# A helical minibinder for a Streptomyces pharetrae acyl carrier protein

A methionine projects from a helix of the target, the acyl carrier protein of Streptomyces pharetrae, and the starting binder surrounds it with tyrosine, arginine, alanine and valine side chains. The structures and binding effects described here may be plausible, but they are predicted rather than measured.

Target sequence: MTSTTDRRPDRARISLAIRSIVVAESGLSLDPASLSEQEPLNGDLLKINSMAVVRSLMQLEDDLGITLSDDLFVGRSFRTVSDLIEVAQQDAEVVS

Starting binder, 82 residues: SLLEELLEKIFKKLYKELAKKVPPKYIKAMEKLTEYMEGRPGEKVEAFQYLLKSLAEGEERFERALSVAVAFFKAEKEAANN

Predicted structure:
Amino acid sequence: MTSTTDRRPDRARISLAIRSIVVAESGLSLDPASLSEQEPLNGDLLKINSMAVVRSLMQLEDDLGITLSDDLFVGRSFRTVSDLIEVAQQDAEVVS
Amino acid sequence: SLLEELLEKIFKKLYKELAKKVPPKYIKAMEKLTEYMEGRPGEKVEAFQYLLKSLAEGEERFERALSVAVAFFKAEKEAANN
Repeated sequence: MTSTTDRRPDRARISLAIRSIVVAESGLSLDPASLSEQEPLNGDLLKINSMAVVRSLMQLEDDLGITLSDDLFVGRSFRTVSDLIEVAQQDAEVVS
Repeated sequence: SLLEELLEKIFKKLYKELAKKVPPKYIKAMEKLTEYMEGRPGEKVEAFQYLLKSLAEGEERFERALSVAVAFFKAEKEAANN
């Protein structure tokens, strides 16, 4: 039994969840914990297109039990895994 | 091209099927999503396949998927115009 109740995700949990999702979306058998946060979303390794970003964020909400802001994409570009982590971390702190 | 024409036909079938199943309040958002992806029939097919799948999981799931998709493709299109 853990001493902390699983309520809000911290950054480490968000990062691992996102890396797990994008590895799965790309069909890789790579250990998600080994994936660099700087890895391009659509490059030689990962194949995360526009709809894959949408699917990944939907899966993240499910996995972490959170709801992301409808404004999450405004003024942002999504080139790397860290860009997704930043958006998810920022919006997970907002009460809807 | 012949591929693009096929994909447009597939998209129109998916759109029509989804539109029959959803409450009318979602139609405007579906039209906006389609507008943001105009000229990209493969992406329209992929998006609306996902929306149909989401609806099978429930209206709340569908609403969320539609909202996230609209927001992303709107932002993507606005970035391309600038």

That methionine is target M58. It belongs to a hydrophobic surface that also includes M51, V54, F73 and F78, bordered by the positive R55 and the negative E61, D62 and D70. The binder meets this surface with helices 3 and 4. Each design makes one or two replacements in the incumbent, the best binder so far, and is compared with it.

## The R55 edge and the end of helix 4

The first design, E to D at position 46, is computed to be about neutral, and the starting binder remains the incumbent. From helix 3, either acid lies against target M51 and forms a salt bridge with target R55. The pairing appears to tolerate a side chain shorter by one methylene.

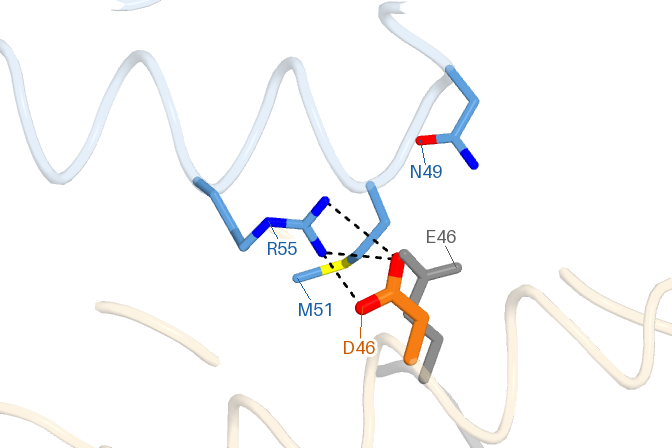
E to D at position 46, with the old side chain in gray, the new one in orange, and target N49, M51 and R55 in blue. Here and below, any dashes link polar atoms that lie close in one sampled model; the text follows the consensus of the predictions, so the two can differ.

F to I at position 72 is predicted to stabilize the complex, and this design becomes the incumbent. On helix 4, the phenylalanine touches target S50, V53, V54, F73 and F78. Isoleucine keeps the nonpolar partners and, in this model, exchanges S50 for L57, while binder A75 loses its contact with target F73. A compact, branched side chain probably fits this hydrophobic patch better than a flat ring does.

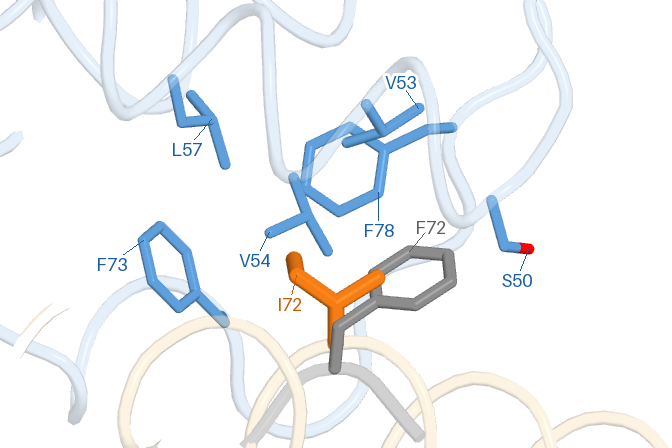
F to I at position 72, among target S50, V53, V54, L57, F73 and F78.

With I72 carried forward, A to E at position 79 makes little difference to the calculation and is not kept. The alanine, near the end of helix 4, has no lasting partner, whereas glutamate hydrogen bonds to target S77 and pairs with target R79. At an exposed rim, such bonds may only just repay the cost of displacing water.

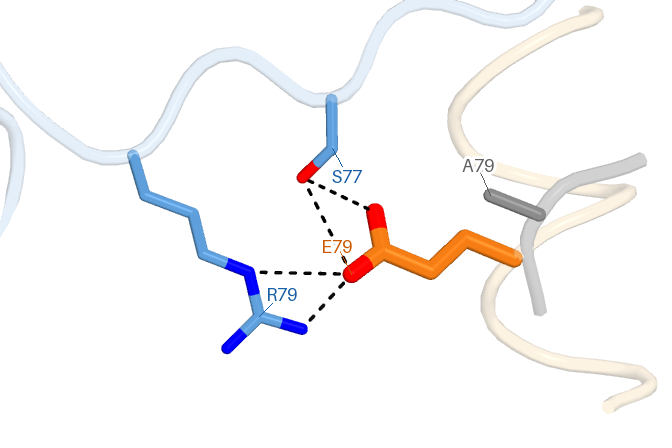
A to E at binder position 79, beside target S77 and R79.

## Around M51 and M58

A design combining A to R at position 47 with A to G at position 71 is strongly disfavored by the calculation. In the incumbent, A47 on helix 3 rests against target M51, and A71 on helix 4 against target F73. The altered binder cannot be placed reliably, so its contacts are unknown. Arginine could crowd M51 and glycine could loosen the helix, but their effects cannot be separated here. Neither is kept.

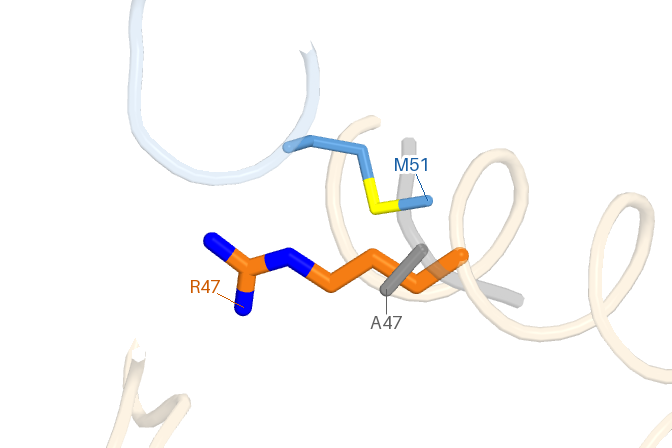
A to R at position 47, shown with target M51.

R to G at position 61 is predicted to destabilize the complex, so the arginine stays. This helix 4 residue both lies along target M58 and forms a salt bridge with target D62, while glycine only grazes M58. Arginine's hydrocarbon stem and charged tip seem well matched to a methionine with an acid next to it. Glycine's low helix propensity may add to the loss.

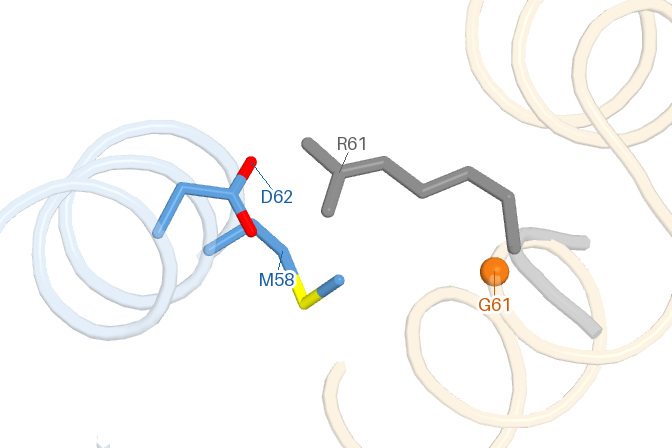
R to G at position 61, next to target M58 and D62.

The calculation is largely indifferent to Y to W at position 50, and tyrosine is retained. Both rings reach from helix 3 across target M51, R55 and M58. The larger indole gains no new partner, which suggests that tyrosine already covers the useful surface.

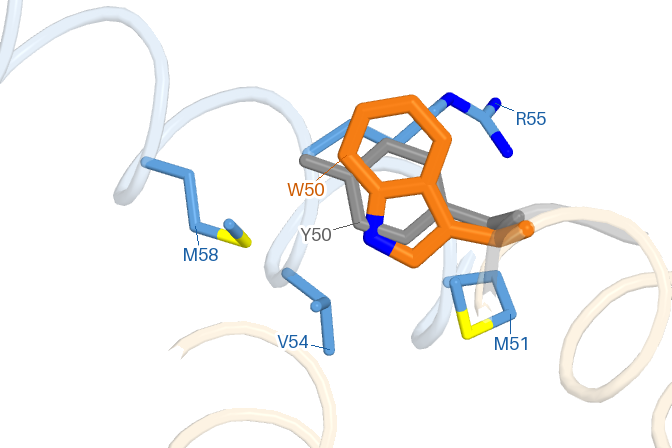
Y to W at position 50, facing target M51, V54, R55 and M58.

A to D at position 47 is computed to be highly unfavorable and is dropped. Aspartate touches target M51 just as alanine does, so the contacts alone do not explain the result. A likely cost is that of pressing a larger, charged group against a nonpolar side chain, where it sheds water without gaining a salt bridge.

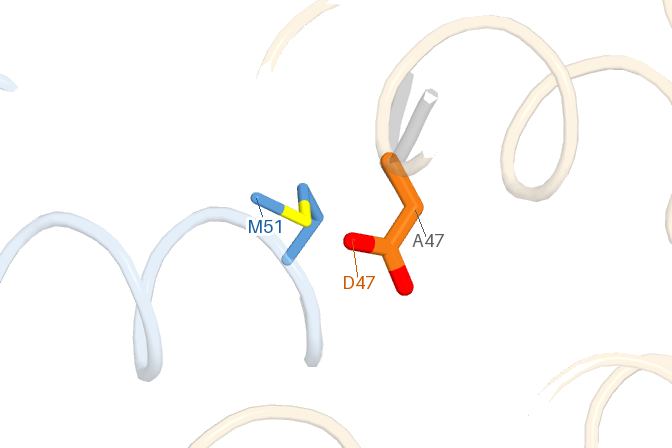
A to D at position 47, against target M51.

Pairing A to R at position 47 with S to T at position 67 is predicted to destabilize the complex greatly, and the incumbent stands. Before the change, A47 meets target M51 and S67, on helix 4, hydrogen bonds to target D70. Afterward, the model offers no trustworthy arrangement of the two proteins. Threonine's share is unknown, but the designs with arginine or aspartate at position 47 all fare badly, suggesting little tolerance there for added bulk or charge.

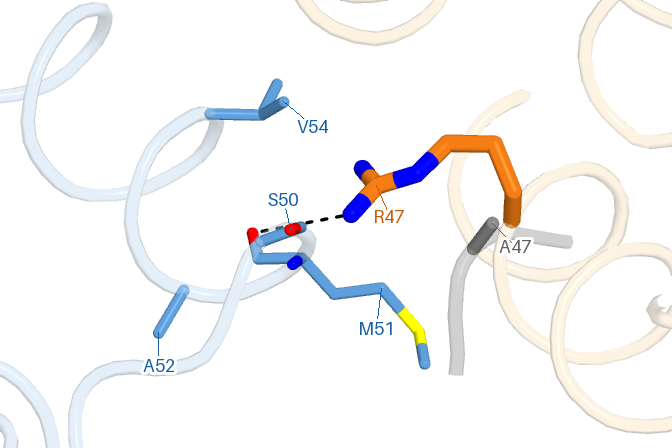
A to R at position 47, with target S50, M51, A52 and V54.

## The rim and the outer helices

A to T at position 79 leaves the predicted stability about where it was, and alanine stays. Threonine brushes target R76 and S77, where alanine makes no persistent contact. Together with the glutamate result, this suggests that the position contributes little to the interface.

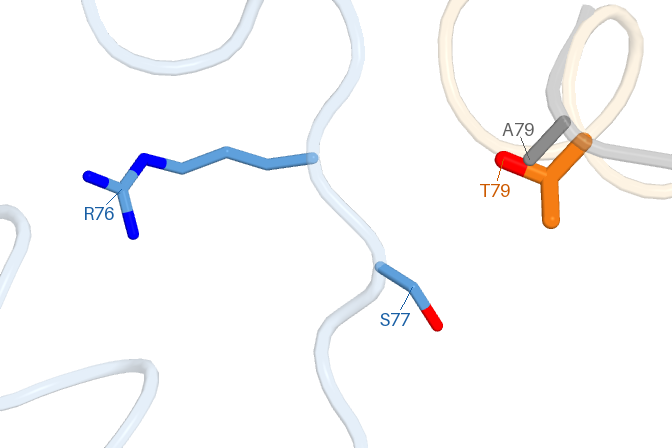
A to T at position 79, near target R76 and S77.

The next design joins Q to E at position 49 with A to S at position 69 and is neither favored nor disfavored to any clear degree. Position 49, on helix 3, does not engage the target steadily in either form. On helix 4, serine sits against target V54 as alanine does, probably because it is nearly as small. Neither replacement is carried forward.

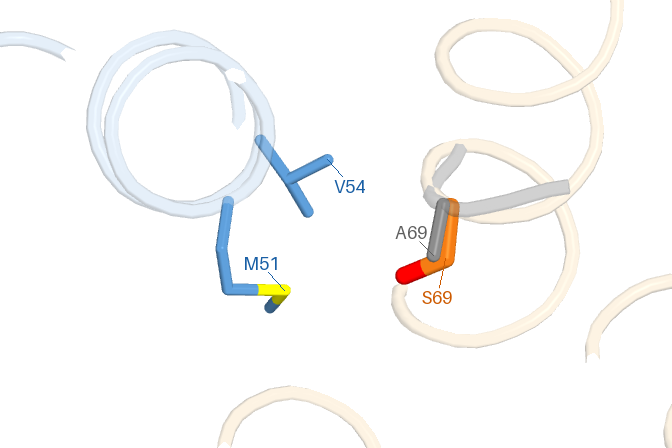
A to S at position 69, beside target M51 and V54.

For L to K at position 2, the computed effect is negligible, and the incumbent is unchanged. Neither side chain has a regular partner on the target, so a charge at this spot on helix 1 presumably leaves the interface alone.

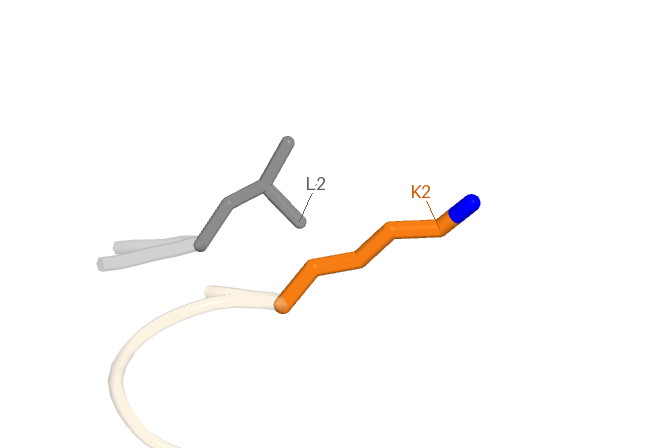
L to K at position 2, with no target residue near enough to draw.

E to K at position 31 is also predicted to be about neutral and is not adopted. This helix 2 residue lies outside the interface before and after. Although the target has many acidic residues, reversing a charge this far from them brings no evident benefit.

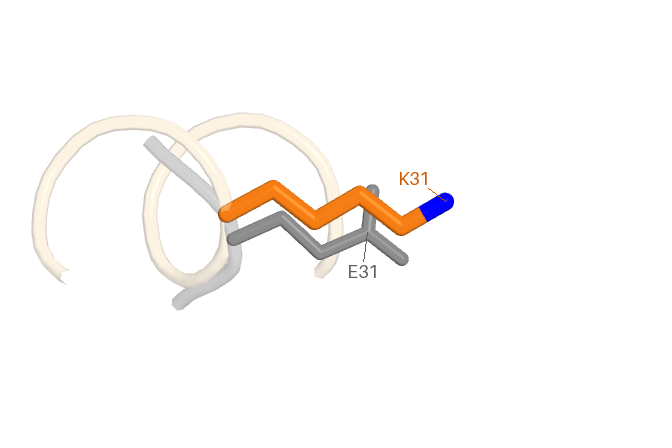
E to K at position 31, too far from the target for any of its residues to appear.

## The D70 flank and the central face

Together, S to R at position 67 and A to I at position 71 are favored by the calculation, and both join I72 in a new incumbent. Where serine offers target D70 a hydrogen bond, arginine lies against it and forms a salt bridge. One turn along helix 4, isoleucine keeps alanine's contact with target F73 and extends to D70 and V74. Charge pairing and wider hydrophobic coverage are both plausible sources of the gain, and this design does not distinguish between them.

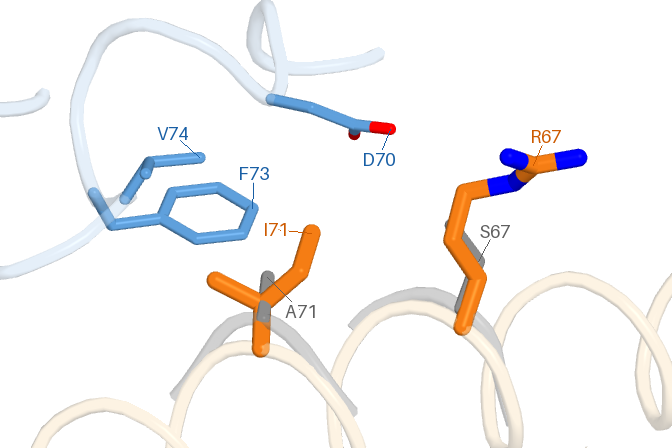
S to R at position 67 and A to I at position 71, with target D70, F73 and V74.

E to M at position 46 with A to L at position 65 is computed to be unfavorable, and both are discarded. Methionine gives up glutamate's contact with target M51 and its salt bridge to R55, which it now only skims. Leucine, on helix 4, meets target M58 as alanine does. Elsewhere, binder A47 regains a contact with M51 that the incumbent lacks, but binder Y50, V68 and I72 lose target M58, V54 and S50, respectively. The cause could be the missing charge pair, the leucine wedging its neighbors away, or both.

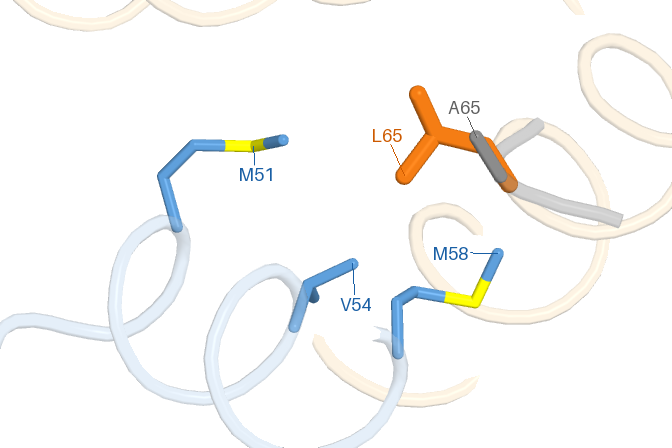
A to L at position 65, with target M51, V54 and M58.

Combining R to N at position 67 with F to Q at position 73 has little net effect in the calculation, so the incumbent holds. Asparagine hydrogen bonds to target D70 in place of the salt bridge. Further along helix 4, glutamine trades the ring's packing against target S50 and M51 for a hydrogen bond to S50. Binder R40 and E43 also gain hydrogen bonds to S50, and binder M37 reaches M51, while binder E76 loses its bond to S50 and A65 parts from target M58. These gains and losses may cancel, so neither replacement is shown to be neutral alone.

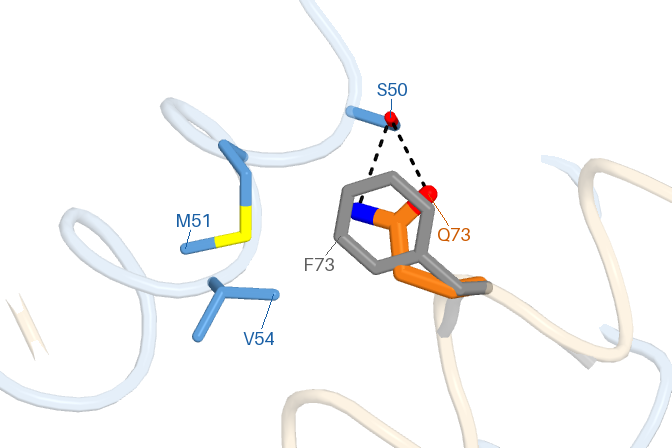
F to Q at binder position 73, near target S50, M51 and V54.

The calculation strongly disfavors E to L at position 46 combined with A to Y at position 75, and neither is kept. Leucine loses glutamate's hold on target M51 and R55 and finds no steady substitute. On helix 4, tyrosine meets target G75 just as alanine does, adding bulk beside a loop without a new partner. Removing the acid at position 46 again accompanies a poorer prediction, though the tyrosine could account for much of it.

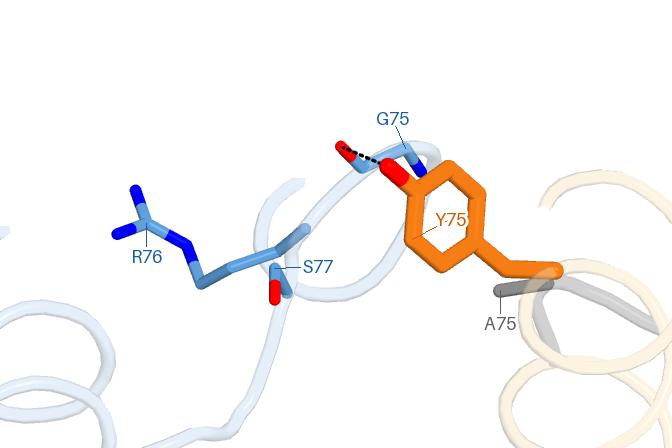
A to Y at binder position 75, beside target G75, R76 and S77.

A design with E to L at position 43 and I to F at position 72 is predicted to destabilize the complex and is set aside. Position 43, on helix 3, makes only glancing contacts, with target N49 and S50 as glutamate and with S50 and M51 as leucine. Phenylalanine at 72 keeps target S50, V53, V54 and F78 but misses L57. Binder R67, I71 and A75 also lose their packing against target D70, V74 and G75, respectively. The ring may shift helix 4, in line with the earlier preference for isoleucine, although a contribution from L43 cannot be excluded.

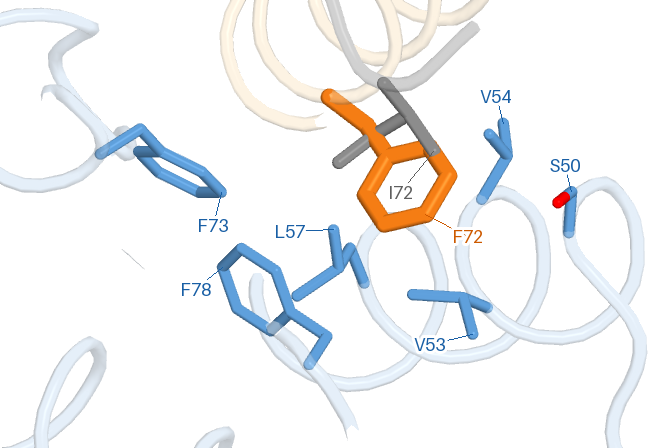
I to F at position 72, among target S50, V53, V54, L57, F73 and F78.

## The interface as a whole

The best design overall carries S to R at position 67, A to I at position 71 and F to I at position 72, all on helix 4. The calculation favors it strongly over the starting binder, and its interface is modelled with confidence.

Final binder sequence: SLLEELLEKIFKKLYKELAKKVPPKYIKAMEKLTEYMEGRPGEKVEAFQYLLKSLAEGEERFERALRVAVIIFKAEKEAANN

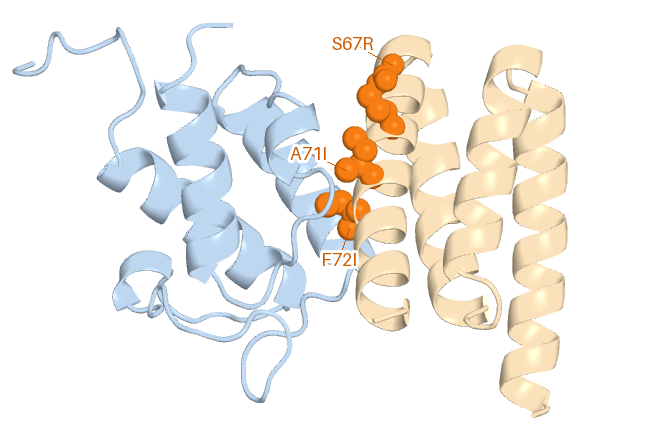
The final complex, with the target in pale blue, the binder in pale orange, and the side chains that differ from the start as orange spheres.

The predictions favor a binder that lays branched aliphatic side chains on the target's hydrophobic surface. The clearest case is isoleucine at position 72, which reaches target L57 where phenylalanine does not. Isoleucine at 71, over target F73 and V74, is favored jointly with arginine at 67, opposite D70. Binder V68, never varied, covers target V54 and F73. At position 50, either tyrosine or tryptophan spans the two methionines.

Around this core, the predictions favor complementary charges: arginine at 61 for target D62, and probably an acid of either length at 46 for target R55, although that acid is only ever removed alongside another replacement. Binder R64 pairs with target E61 and D70 and hydrogen bonds to the L68 backbone, while binder E76 hydrogen bonds to target S50. Both are untested and reasonable to preserve.

The predictions argue against a larger, charged residue at position 47 and against glycine at 61. With less certainty, they also favor keeping positions 65 and 75 small. The replacements tried at the rim or away from the target, at positions 2, 31, 49 and 79, offer no computed gain.